Designing a minibinder against a Brevundimonas DMP19 domain protein

The target is the DNA mimic protein DMP19 C-terminal domain-containing protein from Brevundimonas.

Target sequence: MSYWDLVEPYWDDVRIYDEPGVFTAQLARLPEPSRHLFVTHWTQSEIQNGGLGQFFSNHTGILAPEAVVGFQALGMPETSAQLALAMRAFGEAYPRERAARGGVTPSTEIEDRFADLLETEAGGFWDAADRYALKNEAAQRKLDGSGRAS

Starting binder sequence: SNFLIKSAVDQVLASGVLEDTPETKEDLEEIEEELSELFEEIKERKEEGEESVEELKEEFAEEAREIFKKYLGDIAEVVVGGVKYNLKDVMREL

Modelled complex:
Amino acid sequence: MSYWDLVEPYWDDVRIYDEPGVFTAQLARLPEPSRHLFVTHWTQSEIQNGGLGQFFSNHTGILAPEAVVGFQALGMPETSAQLALAMRAFGEAYPRERAARGGVTPSTEIEDRFADLLETEAGGFWDAADRYALKNEAAQRKLDGSGRAS
Amino acid sequence: SNFLIKSAVDQVLASGVLEDTPETKEDLEEIEEELSELFEEIKERKEEGEESVEELKEEFAEEAREIFKKYLGDIAEVVVGGVKYNLKDVMREL
Repeated sequence: MSYWDLVEPYWDDVRIYDEPGVFTAQLARLPEPSRHLFVTHWTQSEIQNGGLGQFFSNHTGILAPEAVVGFQALGMPETSAQLALAMRAFGEAYPRERAARGGVTPSTEIEDRFADLLETEAGGFWDAADRYALKNEAAQRKLDGSGRAS
Repeated sequence: SNFLIKSAVDQVLASGVLEDTPETKEDLEEIEEELSELFEEIKERKEEGEESVEELKEEFAEEAREIFKKYLGDIAEVVVGGVKYNLKDVMREL
């Protein structure tokens, strides 16, 4: 199985373009494993595409606080800490509104460390995400949340 | 995979260059469908073994660019030229 098997069913249920309160409420409705995988998938994909600065300035930057928690849940605490470190460029309160996130570019050192952690911590993001998904899918089958299988 | 393609196409909306309207989402759905068909064709050619993986990745990227241009018109030059989508996850599956 792949980790996106737990993300895909909810992909269209959460709108990163909506007002922060609407986004937060929609995200909170996801099962916890799907929530962590949703936010970390988006975050790593955006950062691999254009770096931390692009991630922060795009609509996807709204995900950053939840992605910090999500990387921890996936067993990637150094990646989580590096993201949190990059977010401090915005001061004590990370802005949820996109307009307030423009014009900030983390240092090359922070960017390079984050990219390295995505490739190496816990065997890299894809491996960590797949292990997390497998663990939580197995637990879900045991509980049988939709029927009485298992 | 269909999810990785859908995710990559949705990054276009995440970039803010397009408005989140029903019309835009319809165009993005068509792009997603055509990219999925292209990916399956490229996978078949990989299994035949006549082309290198790097050649196939370059062709996928070139054809994907044309698919974006087909549906997005002039705006596609901003999207394609700005690399506002991450096909690297998709091509990693090759």

All structures and shifts in binding described here are computed predictions, not measurements.

Trial 1. The binder with phenylalanine 3 to aspartate and asparagine 86 to serine is predicted to bind far less avidly than the starting design, which remains the current lead. Binder Phe3, in helix 1, originally nestles among target Trp4, Val7, Glu8, Trp11 and His41, while binder Asn86 hydrogen-bonds to target Ser45. The variant has no reliable placement, perhaps because a carboxylate suits that aromatic patch poorly.

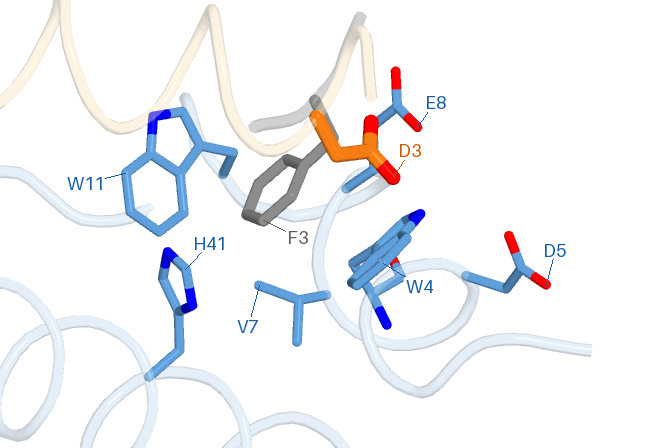
Phenylalanine 3 (gray) to aspartate (orange), overlaid on the earlier pose beside target Trp4, Glu8 and Trp11 (blue). Only one of the repeated predictions is pictured each time, with dashes for its possible hydrogen bonds; the text goes by what most predictions agree on, which may be fewer bonds.

Trial 2. Per the model, changing phenylalanine 3 to tyrosine and aspartate 89 to tyrosine probably impairs recognition severely. Binder Asp89, in helix 4, originally rests against target Trp126. No dependable complex emerges, so there are no new contacts to explain the loss.

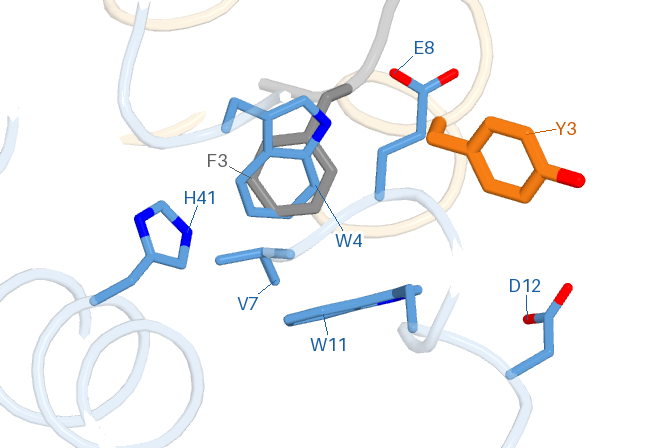
Phenylalanine 3 to tyrosine, near target Trp4, Trp11 and His41.

Trial 3. With phenylalanine 3 to asparagine and aspartate 89 to valine, predicted binding worsens sharply. The binder's placement is again uncertain. A small polar amide is unlikely to replace the broad nonpolar surface of its Phe3.

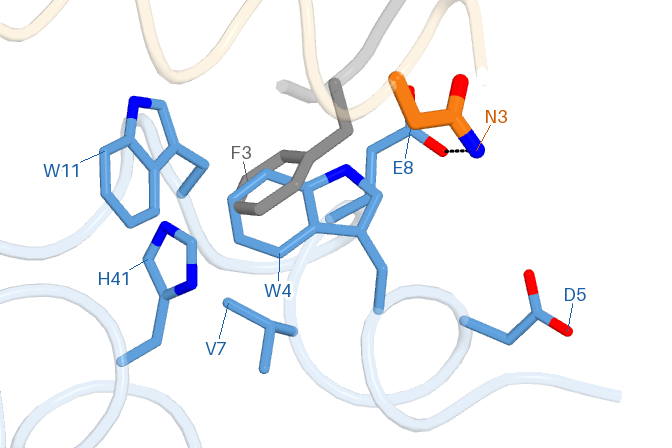
Phenylalanine 3 to asparagine, near target Trp4, Val7 and Trp11.

Trial 4. The binder with lysine 57 to isoleucine and aspartate 89 to methionine is expected to bind far more avidly, and becomes the current lead. Where binder Asp89 meets only target Trp126, Met89 also reaches target Tyr3 and His41. Binder Lys84 and Tyr85 gain backbone hydrogen bonds to target Asn49, although helix 1 gives up some contacts. A flexible nonpolar chain plausibly suits the aromatic rings better than a charge does. Binder position 57 makes no lasting target contact either way, but may contribute indirectly.

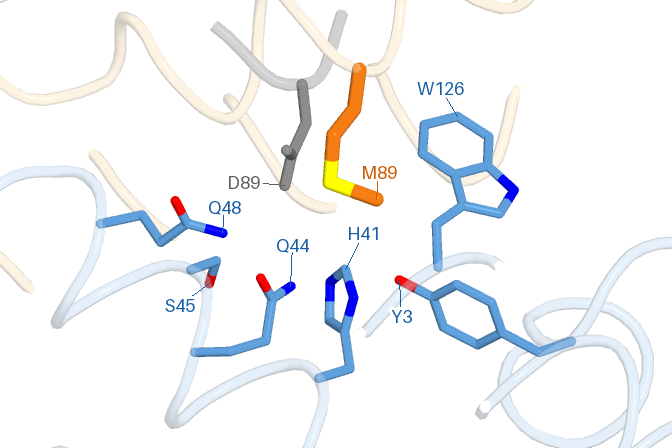
Aspartate 89 to methionine, among target Tyr3, His41 and Trp126.

Trial 5. Changing aspartate 10 to isoleucine and asparagine 86 to threonine probably impairs recognition greatly, per the model. Binder Ile10 lies against target Trp11 and Trp42 but cannot make aspartate's hydrogen bond to Trp11. Binder Thr86 keeps the bond that Asn86 now makes to target Asn49. The lost polar contacts, including binder Lys6's salt bridge to target Asp12, may outweigh the added packing.

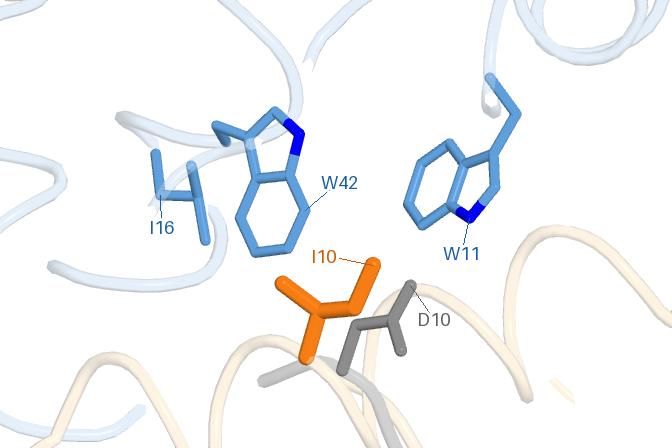
Aspartate 10 to isoleucine, beside target Trp11, Ile16 and Trp42.

Trial 6. With leucine 4 to proline and glutamine 11 to asparagine, modelled binding worsens. Binder Gln11 hydrogen-bonds to target Ser45 and Glu46, whereas the shorter Asn11 bonds only to target Trp42. Binder Pro4 still touches target Trp4, so lost reach or a disturbed helix 1 could be responsible.

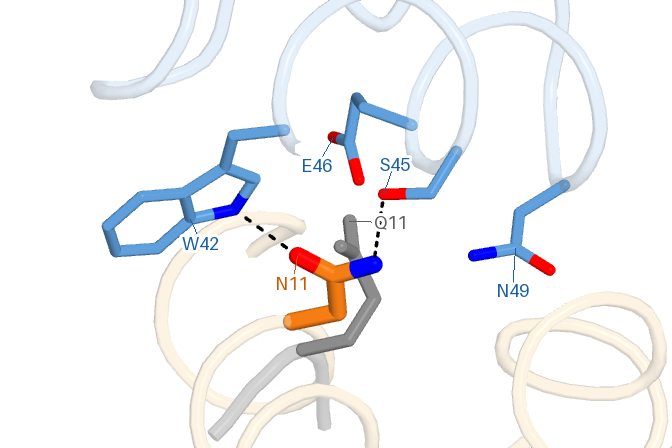
Glutamine 11 to asparagine, near target Trp42, Ser45 and Glu46.

Trial 7. The binder with phenylalanine 3 to tyrosine and methionine 89 to valine is predicted to bind much less avidly than the current lead. Both original side chains lie against target aromatic rings, and the variant cannot be placed with confidence. The added hydroxyl may fit poorly, and valine may lack methionine's reach.

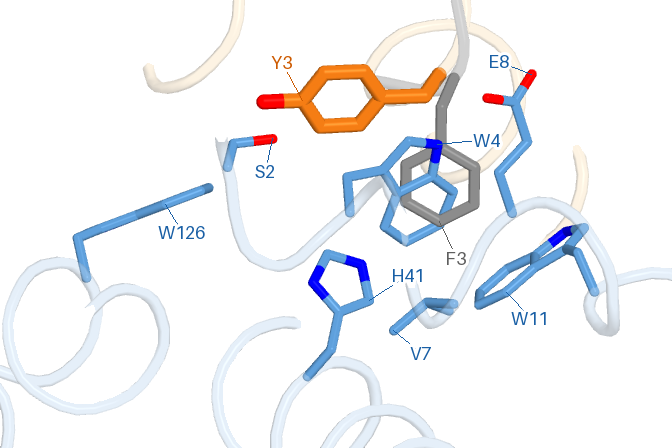
Phenylalanine 3 to tyrosine, with target Trp4, Trp11 and Trp126.

Trial 8. Per the model, changing phenylalanine 3 to valine and serine 7 to asparagine probably weakens recognition greatly. Binder Val3 retains contact with target Trp4 and Glu8 but loses Val7, Trp11 and His41. Binder Asn7 keeps serine's hydrogen bond to target His41 and touches target Trp4 and Trp11, apparently without compensating for the missing ring.

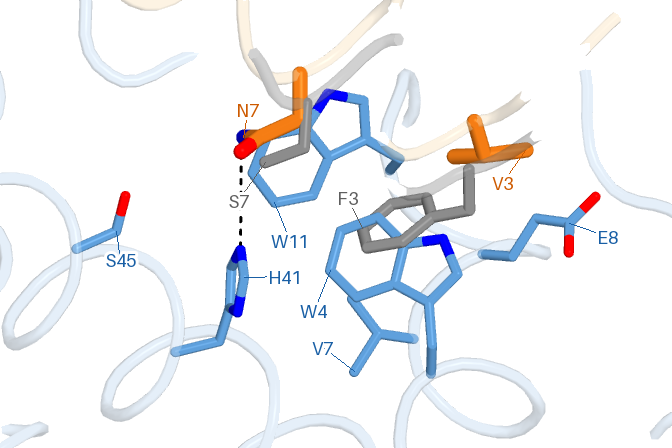
Phenylalanine 3 to valine and serine 7 to asparagine, near target Trp4, Trp11 and His41.

Trial 9. With valine 17 to tyrosine and glutamate 93 to glutamine, predicted binding improves, and both changes enter the current lead. In a binder loop, Tyr17 hydrogen-bonds to target Gln54, where valine has no steady partner. Binder Gln93 rests on target Trp4 as glutamate does. Binder Leu4 also gains contact with target Trp126, and binder Ser15 bonds to target Glu46. Both the new contacts and shedding a negative charge near an acidic target could help.

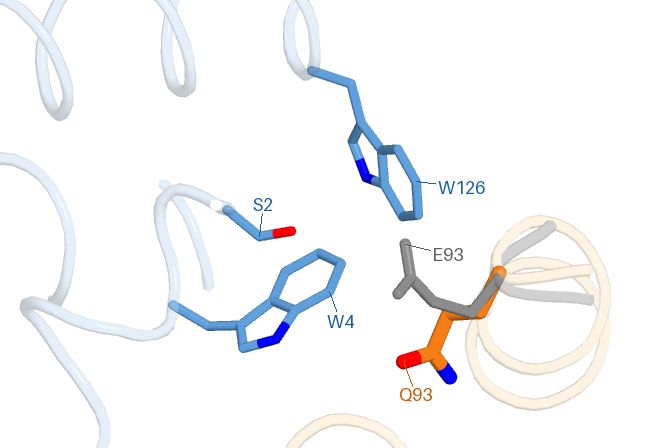
Glutamate 93 to glutamine, beside target Ser2, Trp4 and Trp126.

Trial 10. The binder with tyrosine 85 to arginine and asparagine 86 to glutamate is expected to bind far less avidly than the current lead. Binder Tyr85 lies across target Gln44, Ser45, Gln48 and Asn49, hydrogen-bonding to both glutamines; Arg85 touches only Gln48. Binder Glu86 adds a bond to target Ser45, which seemingly cannot offset losing the ring.

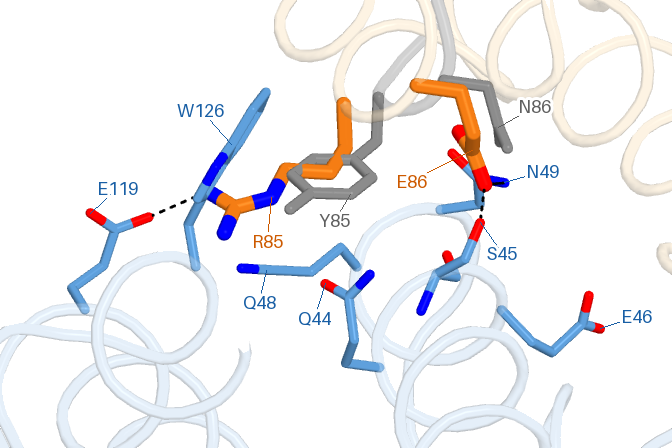
Tyrosine 85 to arginine and asparagine 86 to glutamate, near target Gln44, Ser45, Gln48 and Asn49.

Trial 11. In the model, changing tyrosine 71 to threonine and tyrosine 85 to arginine probably damages recognition badly. Binder Arg85 keeps the backbone bond to target Asn49 but again lacks tyrosine's bonds to target Gln44 and Gln48. Binder position 71, in helix 3, has no persistent target contact, so any effect there is presumably indirect.

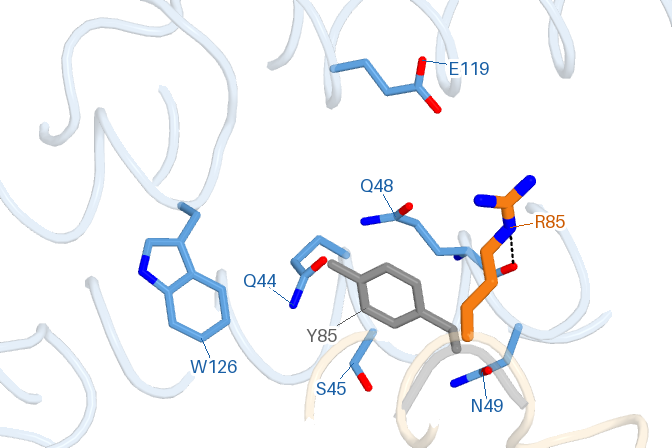
Tyrosine 85 to arginine, beside target Gln44, Gln48 and Asn49.

Trial 12. With serine 15 to lysine and glutamine 93 to isoleucine, computed binding worsens greatly. Binder Lys15 turns serine's hydrogen bond with target Glu46 into a salt bridge and bonds to target Gln54, which loses binder Tyr17. Binder Ile93 touches target Trp126 as well as Trp4. Lysine may displace the tyrosine, but the contacts hardly explain so large a loss.

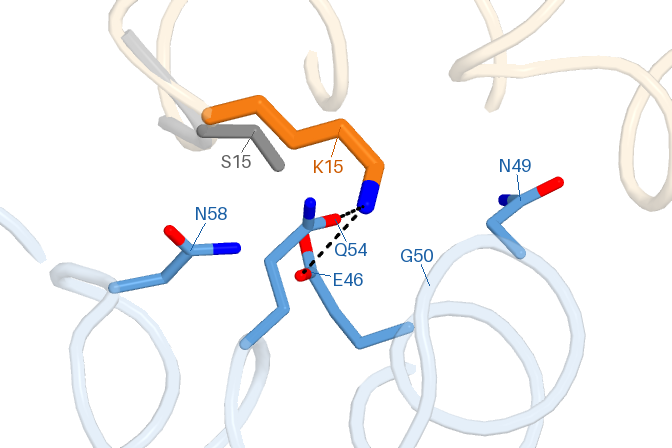
Serine 15 to lysine, near target Glu46, Asn49 and Gln54.

Trial 13. The binder with serine 7 to aspartate and leucine 13 to phenylalanine is predicted to bind much less avidly than the current lead. Binder Asp7 keeps the bond to target His41, and binder Phe13 settles against target Tyr17, which leucine only grazes. However, binder Ala14, Ser15 and Tyr17 lose contacts, suggesting that the added charge or bulk shifts helix 1.

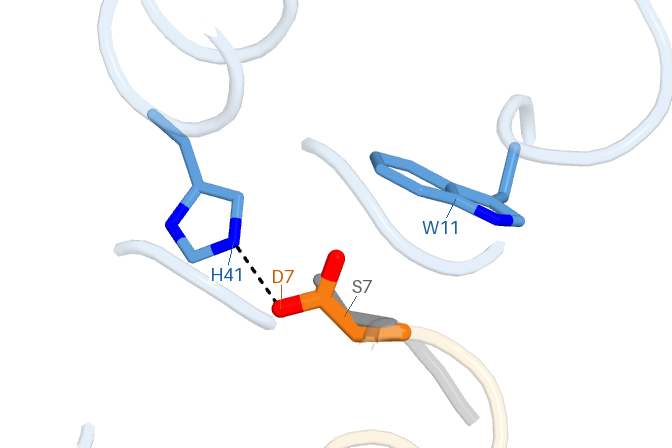
Serine 7 to aspartate, beside target Trp11 and His41.

Trial 14. Per the model, changing phenylalanine 3 to tyrosine and aspartate 10 to isoleucine probably impairs recognition severely. Binder Tyr3 abandons most of phenylalanine's patch, touching only target Ser2 and Trp4. Binder Ile10 trades the hydrogen bond to target Trp11 for packing against Trp4 and Trp11, which suggests the helix has slipped.

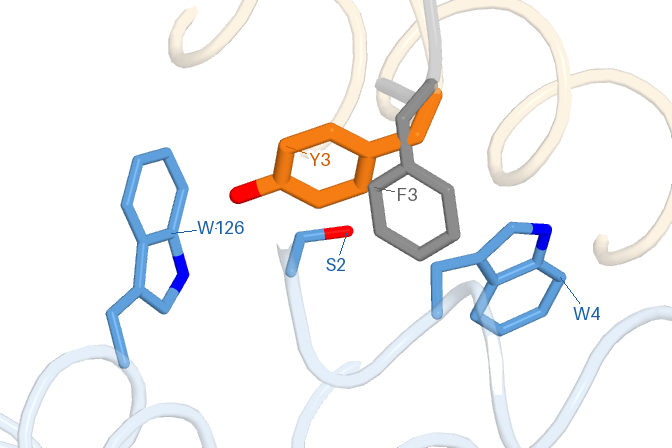
Phenylalanine 3 to tyrosine, with the old binder overlaid on the new pose near target Ser2, Trp4 and Trp126.

Trial 15. With aspartate 10 to glutamate and asparagine 86 to aspartate, predicted binding falls steeply. The binder's longer Glu10 hydrogen-bonds to target Tyr17 instead of Trp11. Binder Asp86 bonds to target Ser45 as well as Asn49, but its charge may be unwelcome near target Glu46.

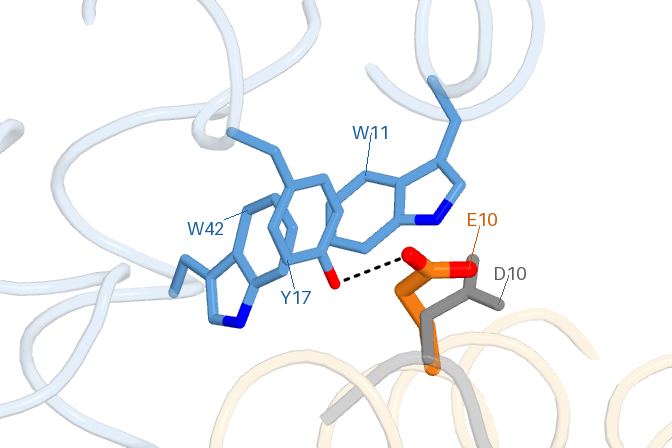
Aspartate 10 to glutamate, among target Trp11, Tyr17 and Trp42.

Trial 16. The binder with aspartate 10 to arginine and valine 78 to glutamate is expected to bind less avidly than the current lead. Binder Arg10 replaces a like-charge pairing with a salt bridge to target Asp12, but binder Lys6 switches from Asp12 to target Glu8. Binder Gln11 and Tyr17 lose contacts, possibly outweighing any gain. Binder position 78 forms no steady contact before or after.

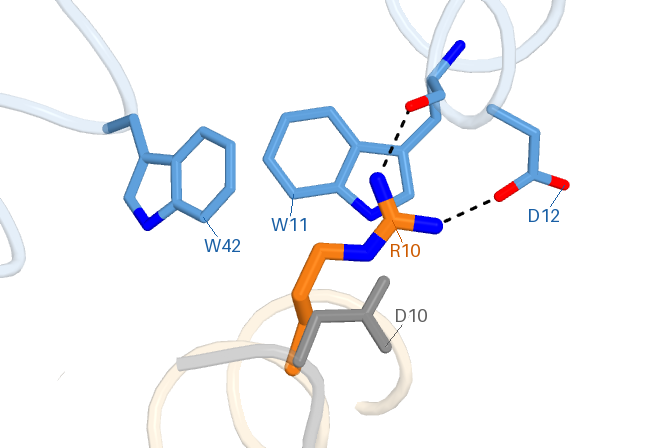
Aspartate 10 to arginine, near target Trp11, Asp12 and Trp42.

Trial 17. Changing serine 7 to phenylalanine and alanine 14 to leucine probably disrupts recognition severely, per the model. Binder Ser7 sits against target Trp11 and His41, and binder Ala14 against target Trp42, with backbone bonds to target Tyr17 and His59. The variant yields no trustworthy arrangement, perhaps because these sites lack room for large side chains.

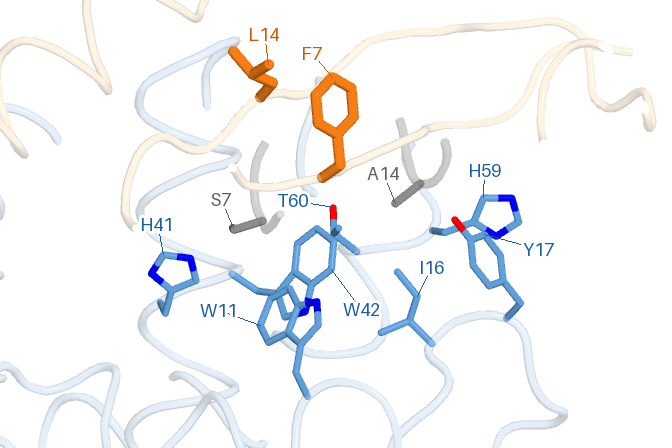
Alanine 14 to leucine and serine 7 to phenylalanine, overlaid on the earlier pose near target Trp11, His41 and Trp42.

Trial 18. With leucine 4 to valine and asparagine 86 to arginine, modelled binding worsens sharply. Binder Val4 keeps target Trp4 but no longer reaches Trp126. Binder Arg86 leaves target Asn49 for Ser45 and a salt bridge with Glu46. Binder Lys84 and Tyr85 lose their backbone bonds to target Asn49, suggesting that arginine pushes helix 4 away.

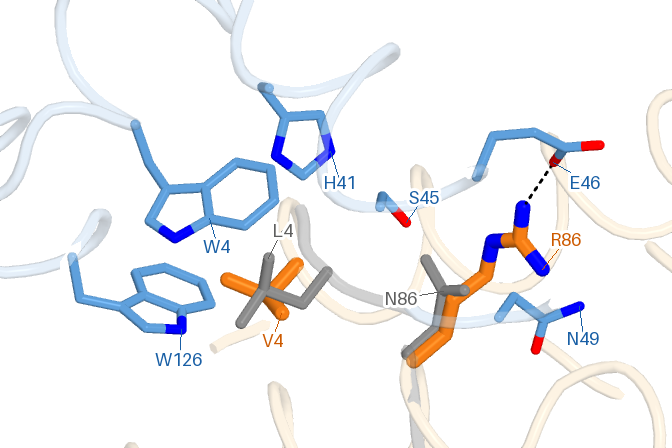
Asparagine 86 to arginine and leucine 4 to valine, near target Trp4, Glu46, Asn49 and Trp126.

The best design comes from trial 9 and is predicted to bind far better than the start, with a confidently modelled interface. It carries lysine 57 to isoleucine, aspartate 89 to methionine, valine 17 to tyrosine and glutamate 93 to glutamine.

Final binder sequence: SNFLIKSAVDQVLASGYLEDTPETKEDLEEIEEELSELFEEIKERKEEGEESVEELIEEFAEEAREIFKKYLGDIAEVVVGGVKYNLKMVMRQL

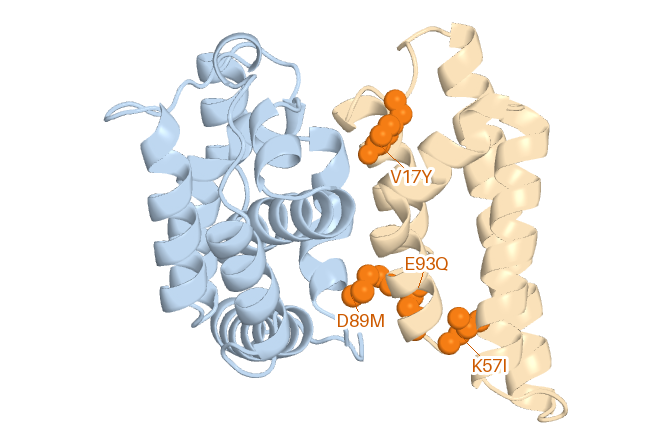
The final complex, with the target pale blue, the binder pale orange and side chains differing from the start as orange spheres.

The predictions favor covering the target's aromatic surface, especially Trp4, Trp11 and Trp126, with uncharged binder side chains: Phe3, Leu4, Met89 and Gln93. They also favor keeping binder Ser7 and Ala14 small. Hydrogen-bonding groups of suitable length complete the interface: binder Asp10 for target Trp11, binder Gln11 and Ser15 for target Glu46, binder Tyr17 for target Gln54, binder Tyr85 for target Gln44 and Gln48, and binder Asn86 for target Asn49.

The predictions disfavor replacing binder Phe3, even with tyrosine, removing the ring of its Tyr85, enlarging its small interface residues, or adding salt bridges at the cost of existing hydrogen bonds. Because every trial pairs two changes, each single-position preference remains an inference.